# Reading a minibinder interface on a Rhizobium GFA family protein

The target is a GFA family protein from Rhizobium, and the sequence used here may be just one domain of it.

Target sequence: MTTATFSGGCQCGAVRYRAERIPSNAHICHCRMCQKAAGNYFMPLGSVNELQLTITRGAPTWFKSSEVVERGFCAKCGTPLFYKTIGSKTTEIVLGALDRPDLVKPAWQSDIYAHMPWFDELPNLRAPESGDATEEEHSRYQAIRVTNHQHPDHDTQAWPPEKTT

The binder is a helical minibinder of 74 residues.

Starting design: MSEDDFQYILNIIYDSEDGQMPSKLAGEFLKELLENNPDLAEDFDFEKIIKYVKENKGEEARALLKAQYEKVRQ

This is the structural model for those sequences.
Amino acid sequence: MTTATFSGGCQCGAVRYRAERIPSNAHICHCRMCQKAAGNYFMPLGSVNELQLTITRGAPTWFKSSEVVERGFCAKCGTPLFYKTIGSKTTEIVLGALDRPDLVKPAWQSDIYAHMPWFDELPNLRAPESGDATEEEHSRYQAIRVTNHQHPDHDTQAWPPEKTT
Amino acid sequence: MSEDDFQYILNIIYDSEDGQMPSKLAGEFLKELLENNPDLAEDFDFEKIIKYVKENKGEEARALLKAQYEKVRQ
């Protein structure tokens, strides 16, 4: 196991955090509440001890998902960030919001009774080949890439950058 | 055992206690961790810790882990 720190946050950069250790218990949850909360077919989660998780910018907004669970998200851009069982010593982070989500591989899945009936076919979906895009599609992709408002995959002193006018 | 290793194992036990990870699965993950990292096992009675975890005796598992970690650090 490594001694790396793990930073992350919402898309817009208004809420950021740092975990001092690799998240444990990395898994994907198929339950219907996780699907709704993520706007996704599942939610990837990993656990960090509360004493080792620091909010480094802003603050999440919390939704009381049930009497026993709160879910944290960015009120500005909507990114889901946290899942907290009330009273627990750990907070689960939504792994997709890590700056390096590739470093935290899920090891199991929960609530498979609710998974999408075609979930196992997702890796086999047709993907476009390199070169299939029209010139107009390339221009659109370039515009998205160069004009996006996404926070970079690392800590910043301030965000968004100050404009010179 | 490093402090990072200790905290990682401790967090798995916490998640098992809190129902965020099934107790049997948590025990199997700890067993796999030790099989892949045998140096950790040299310092600790992990068979007993894993048994406590699988039996959903997380408080006992944490107490044993902490006591053994403190002795190794001295």

The site spans strands and loops of the target. The strands contribute Ser47, Asn49, Thr85, Thr90, Glu92 and Trp108, among others, while the loops supply Arg21 through Asn25, Gln52, Ser88, Lys89 and Ala107. The binder meets them with its first two helices and the loop between.

All structures and binding effects described here are computed, not measured. Each mutant is built on and compared with the best design so far, called the template.

## L25A

Leu25, in the binder's second helix, rests against the target's Trp108. The L25A variant shows poorer predicted binding, and the model cannot place it reliably on the target. Alanine is probably too short to cover the tryptophan ring as leucine does. The starting design remains the template.

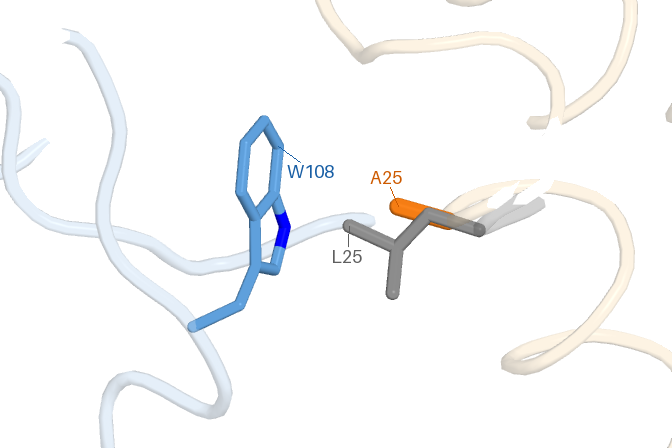
L25A beside the target's Trp108, with the old side chain in gray, the new one in orange and target residues in blue. These views use one predicted model apiece and draw its polar contacts as dashes; the description keeps to bonds found in a majority of the models.

## Q7Y

Gln7, in the binder's first helix, lies against the target's Arg21 and hydrogen-bonds to its Gln52. For the Q7Y variant, predicted affinity rises sharply.

Tyrosine gives up the hydrogen bond and packs against both residues, while the binder's Tyr14 picks up a contact with the target's Thr90. A broad aromatic ring likely suits the flat ends of arginine and glutamine side chains. This mutant becomes the template.

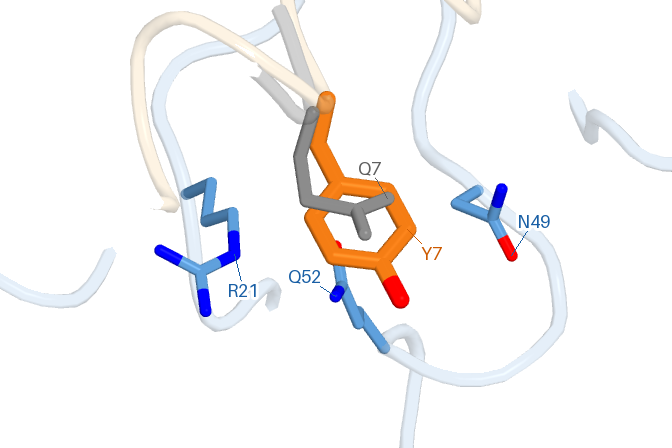
Q7Y with the target's Arg21, Asn49 and Gln52.

## N11D

One turn along the helix, the binder's Asn11 hydrogen-bonds to the target's Asn49 and sits against it and Thr90. According to the prediction, the N11D variant binds better than the template.

Aspartate keeps those contacts, adds a hydrogen bond to the Asn49 backbone and forms a salt bridge with the target's Arg21. The benefit plausibly comes from adding charge without changing shape. The template is now Q7Y+N11D.

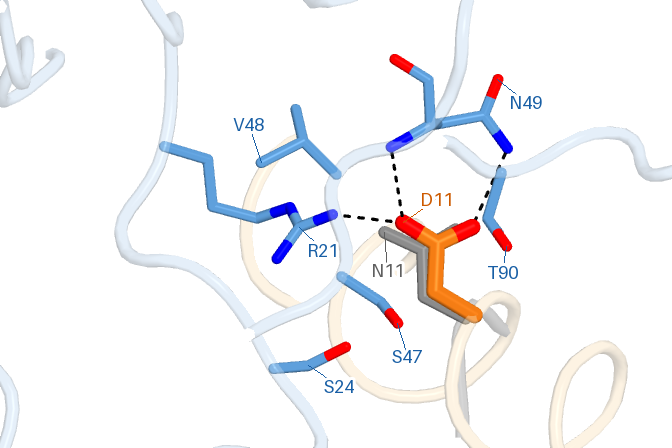
N11D among target residues including Arg21, Asn49 and Thr90.

## D15N

The binder's Asp15 hydrogen-bonds to the target's Asn25, Ser47 and Thr90, close to the like charge of Glu92. The D15N variant is predicted to be a much weaker binder than the template.

Asparagine keeps the same hydrogen-bond partners and removes the charge repulsion, so the contacts do not readily explain the drop. Perhaps a carboxylate accepts these bonds more strongly than an amide can. Asp15 stays.

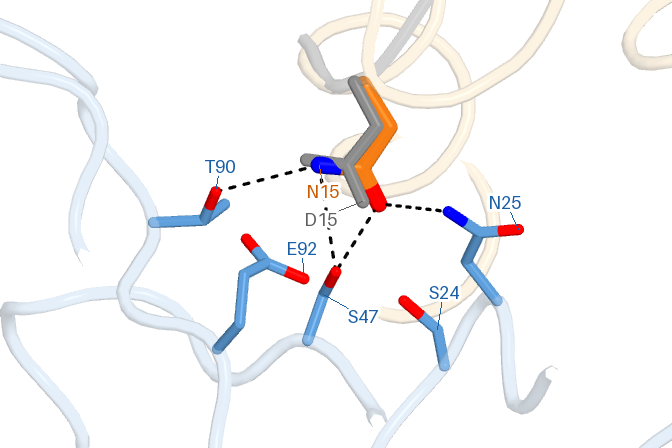
D15N with the target's Ser24, Asn25, Ser47, Thr90 and Glu92.

## Y7E+Q20F+V53A

In the binder, Tyr7 now lies against the target's Arg21, Asn49, Leu51 and Gln52. Gln20, in the binder's loop, touches the target's Glu92 and makes a backbone hydrogen bond to its Asn25. The binder's Val53, in helix four, has no steady contact.

The model says Y7E+Q20F+V53A greatly weakens the interface, and it finds no dependable binding arrangement. Losing the tyrosine ring is a plausible cause, but this mutant cannot separate the three changes. None is kept.

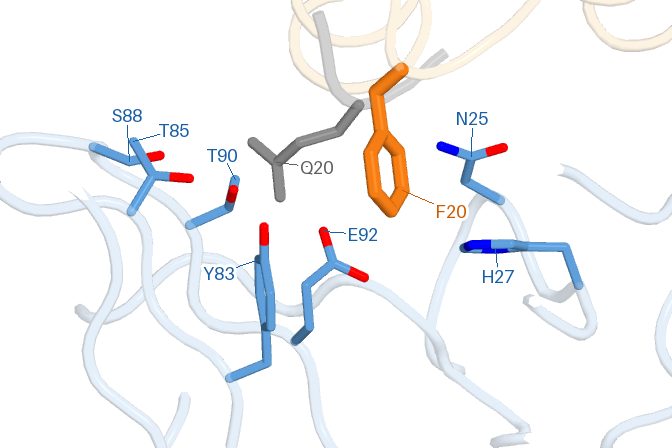
Q20F near target residues including Asn25, Thr85 and Glu92.

## I12M

Ile12, in the binder's first helix, only grazes the target's Ser24 and Asn25. Once I12M is in the sequence, predicted affinity is essentially unchanged. Methionine brushes the same residues just as lightly, suggesting that this position contributes little directly. The template keeps isoleucine.

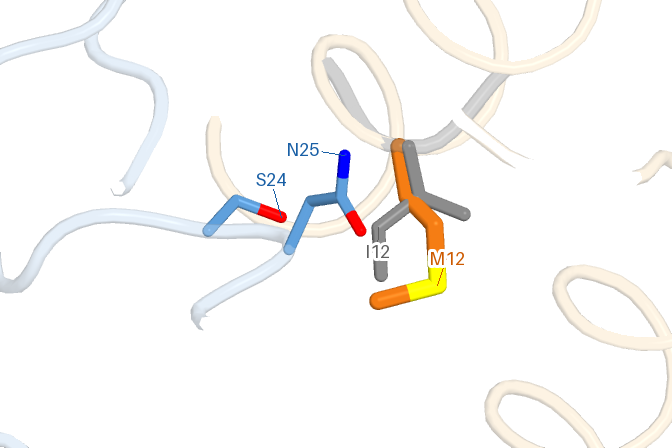
I12M beside the target's Ser24 and Asn25.

## Y7E

Here the binder's Tyr7, with its contacts to the target's Arg21, Asn49, Leu51 and Gln52, is replaced on its own. The Y7E variant shows far poorer predicted binding, and its position on the target becomes uncertain.

An acid beside arginine looks attractive, but apparently cannot replace the ring's packing. This mutation alone could account for the earlier triple mutant's decline. Tyr7 stays.

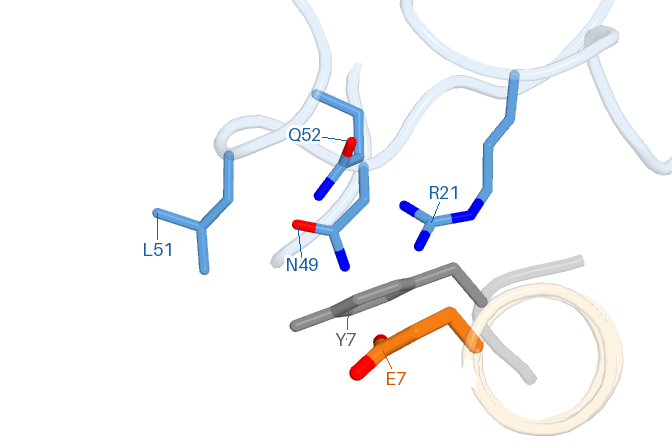
Y7E with the target's Arg21, Asn49, Leu51 and Gln52.

## Y7R+Y8N+L25F

This mutant changes the binder's Tyr7 again, along with Tyr8, which lies on the target's Ile22 and Ser24, and Leu25, which meets its Trp108. For Y7R+Y8N+L25F, predicted affinity falls steeply.

No trustworthy model of the complex emerges. Removing neighboring aromatic rings and putting a positive charge near the target's Arg21 could both hurt, while the effect of phenylalanine cannot be separated out. The template is unchanged.

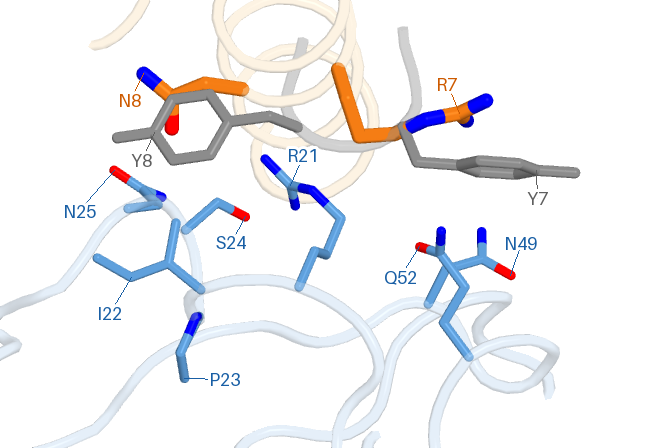
Y7R and Y8N near target residues including Arg21, Ile22 and Ser24.

## D4E+Y14E+D18I

All three positions are in the binder's first helix. Asp4 touches the target's Arg21 and hydrogen-bonds to its Gln52, Tyr14 leans on the target's Lys89 and Thr90, and Asp18 hydrogen-bonds to the target's Ser88. According to the prediction, D4E+Y14E+D18I binds worse than the template.

The binder's Glu4 keeps only the arginine contact, and its Ile18 shifts to the target's Thr85. Its Glu14 retains the packing partners and adds hydrogen bonds to the target's Ser88 and Lys89 backbone. These new bonds may not repay the lost ring and polar contacts, though no single mutation can be blamed. The set is dropped.

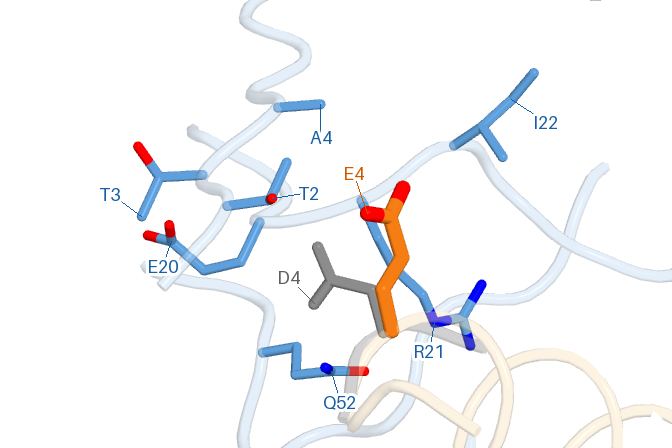
D4E near target residues including Arg21 and Gln52.

## D11E

The binder's Asp11 bonds to the target's Asn49, touches its Thr90 and pairs with its Arg21. The D11E variant is predicted to bind much more weakly than the template.

Glutamate reaches the target's Ser24 and Val48 and keeps the Asn49 backbone bond, but loses the salt bridge and the other hydrogen bond to Asn49. With the charge unchanged, the extra carbon probably spoils the geometry. Asp11 is retained.

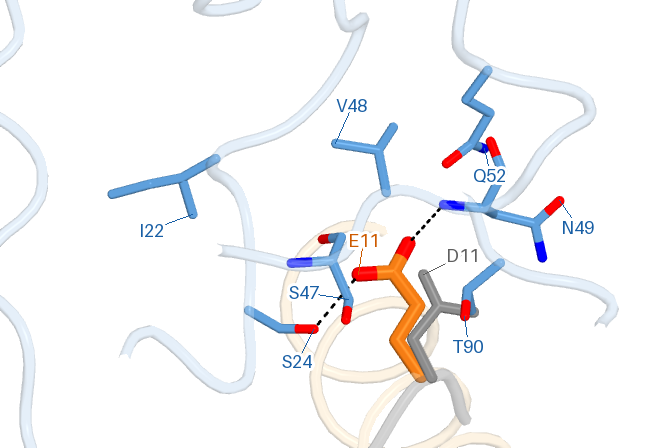
D11E among target residues including Ser24, Val48, Asn49 and Thr90.

## L10S+Q20H+P22Y

Leu10, in the binder's first helix, scarcely reaches the target's Asn49. In the binder's loop, Gln20 meets the target's Asn25 and Glu92, and Pro22 sits against its Trp108. The model says L10S+Q20H+P22Y severely weakens the interface.

The binding mode is left unresolved. Replacing a rigid proline may disturb the loop beside the tryptophan, although the other changes could matter too. None carries forward.

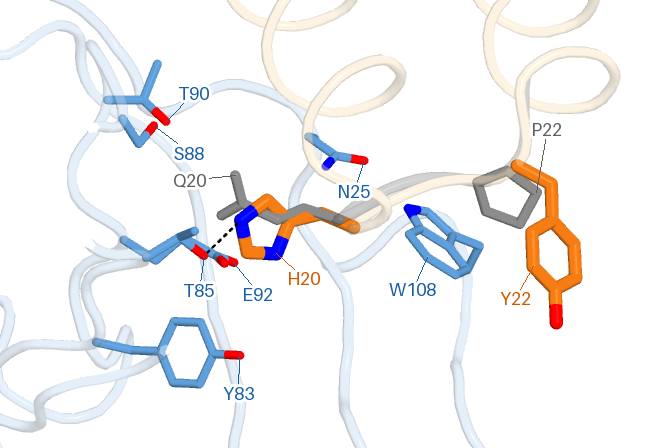
Q20H and P22Y near target residues including Asn25, Glu92 and Trp108.

## D4Q+Q20L+F29L

The binder's Asp4 contacts the target's Arg21 and Gln52, and its Gln20 contacts the target's Asn25 and Glu92. Phe29, in the binder's second helix, touches the target's Ala107. With D4Q+Q20L+F29L in the sequence, predicted affinity is lower.

The binder's Gln4 stays against the arginine but now bonds to the backbone of the target's Glu20. Its Leu20 lacks the backbone bond, and its Leu29 moves onto the target's Trp108, which the binder's Pro22 no longer touches. Lost charge or rearranged packing could each contribute. The template stands.

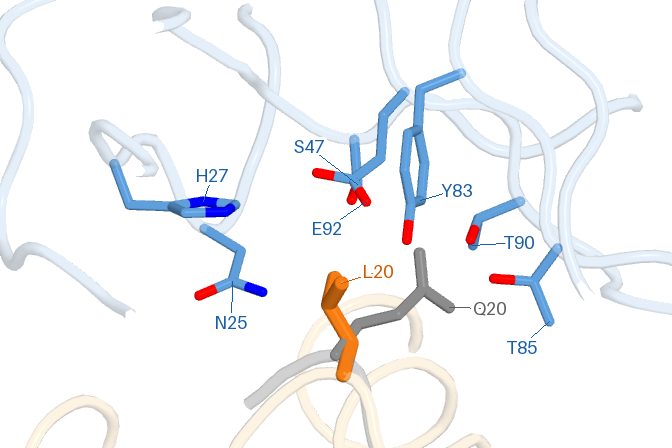
Q20L near target residues including Asn25 and Glu92.

## Y7H+D18L+Q20H

These mutations replace the binder's Tyr7, on the target patch around Arg21, its Asp18, bonded to the target's Ser88, and its Gln20, beside the target's Glu92. The Y7H+D18L+Q20H variant shows much poorer predicted binding.

The model offers no convincing placement. Histidine's smaller, more polar ring may be an inadequate substitute for tyrosine, but the accompanying mutations leave that open. All three are discarded.

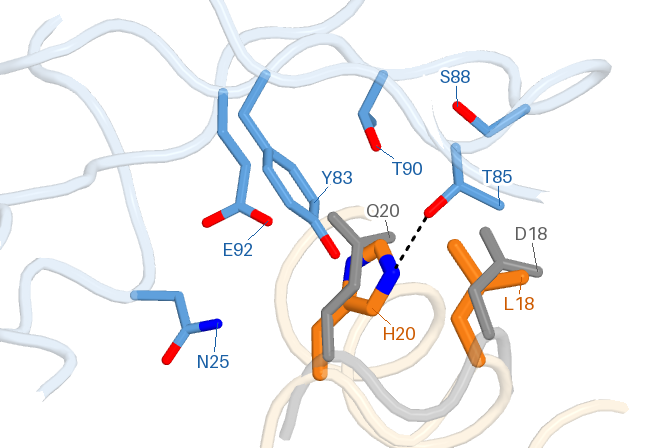
D18L and Q20H near target residues including Thr85, Ser88 and Glu92.

## D15L

This mutant returns to the binder's Asp15, hydrogen-bonded to the target's Asn25, Ser47 and Thr90. For D15L, predicted affinity drops heavily, and the complex cannot be modelled with confidence. Leucine is similar in size but its side chain makes no hydrogen bonds, likely leaving those polar groups without a partner. Aspartate remains.

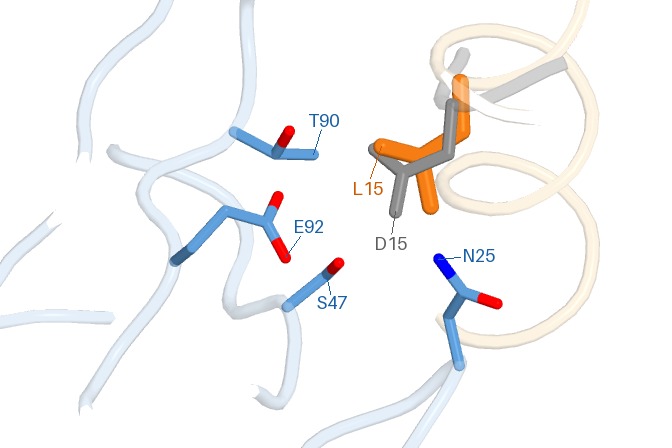
D15L with the target's Asn25, Ser47, Thr90 and Glu92.

## L25A on Q7Y+N11D

The binder's Leu25 still rests on the target's Trp108 in the current template. According to the prediction, the L25A variant binds far worse.

This time there is a pose to inspect, and alanine makes no lasting contact with the target. The binder's Asp11 also loses its salt bridge. The improved first helix apparently cannot compensate for missing hydrophobic contact at the tryptophan, so Leu25 stays.

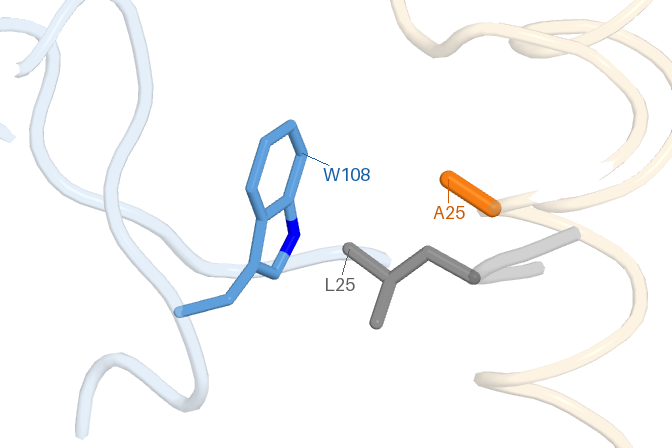
L25A beside the target's Trp108.

## Y14D

The binder's Tyr14 lies along the target's Lys89 and Thr90. The Y14D variant is expected to be a far weaker binder than the template.

Aspartate only skims the target's Asn49 and Lys89, forming no salt bridge. The lysine seems more useful as a surface for a ring than as a charge partner, which also fits the decline of the mutant containing Y14E. Tyrosine is kept.

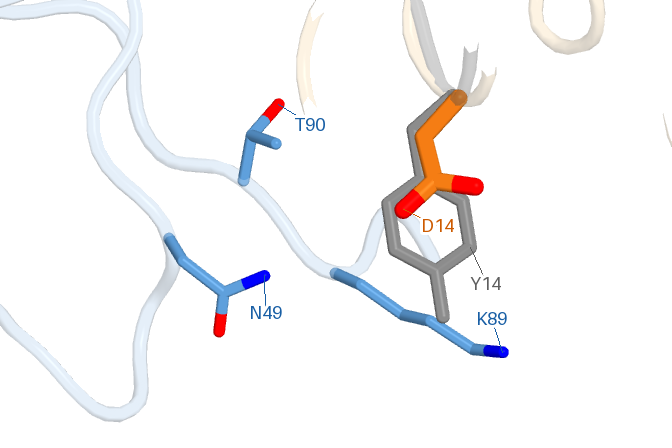
Y14D with the target's Asn49, Lys89 and Thr90.

## D15Y

Tyrosine now replaces the binder's Asp15 amid the target's Asn25, Ser47 and Thr90. The model says D15Y weakens the interface drastically, and gives no reliable docking position. The ring is probably too bulky, and its hydroxyl cannot mimic a compact carboxylate. The template keeps Asp15.

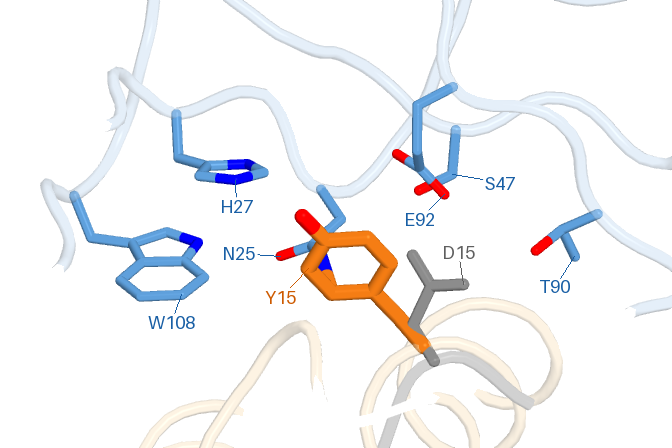
D15Y among target residues including Asn25, Ser47 and Thr90.

## I12M+D18S+Q68L

The binder's Ile12 lightly touches the target's Ser24 and Asn25, and its Asp18 hydrogen-bonds to the target's Ser88. Gln68, in the binder's fifth helix, has no regular target contact. Once I12M+D18S+Q68L is in the sequence, predicted affinity is higher.

Met12 remains peripheral, Ser18 just brushes the target's Thr85 and Ser88, and Leu68 makes no steady contact either. Elsewhere, the binder's Glu3 and Asp4 form salt bridges with the target's Arg21, but these also appear in mutants that fare worse. The contacts therefore leave the gain unexplained. I12M alone was neutral, yet neither companion can be credited individually. All three carry forward.

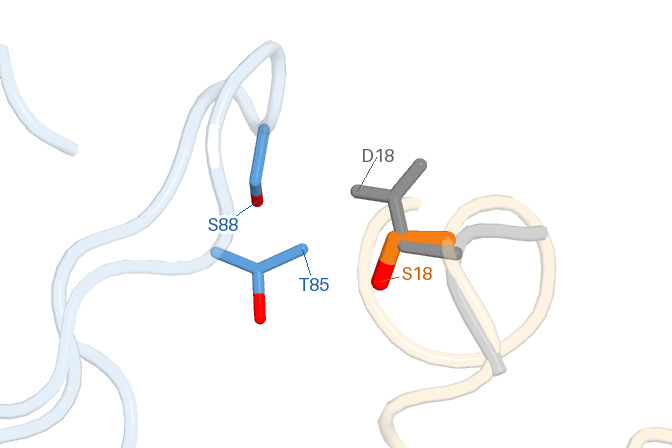
D18S beside the target's Thr85 and Ser88.

## The best design

The best design is Q7Y+N11D+I12M+D18S+Q68L. It has a confidently modelled interface and is predicted to bind far better than the starting design.

Final sequence: MSEDDFYYILDMIYDSESGQMPSKLAGEFLKELLENNPDLAEDFDFEKIIKYVKENKGEEARALLKALYEKVRQ

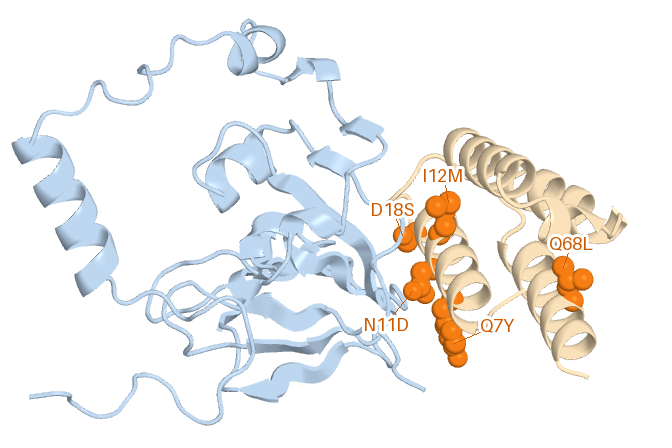
The final complex, with the target in pale blue, the binder in pale orange and side chains that differ from the start as orange spheres.

## What this target wants

The predictions favor a first helix combining aromatic packing with short acidic side chains. Tyrosine suits binder position 7, against the target's Arg21 and Gln52, and position 14, against its Lys89 and Thr90. Aspartate suits binder position 11, bonded to the target's Asn49, and position 15, bonded to its Asn25, Ser47 and Thr90.

They also favor hydrophobic cover for the target's Trp108, supplied by the binder's Met21, Pro22, Leu25 and Phe29, although only Leu25 was tested alone. Binder positions 12 and 18 appear more flexible, accepting methionine and, in combination, serine.

The changes to avoid, by these predictions, are trading the binder's Tyr7 or Tyr14 for an acid, lengthening Asp11, replacing Asp15 with a neutral or bulky residue, and trimming Leu25 to alanine.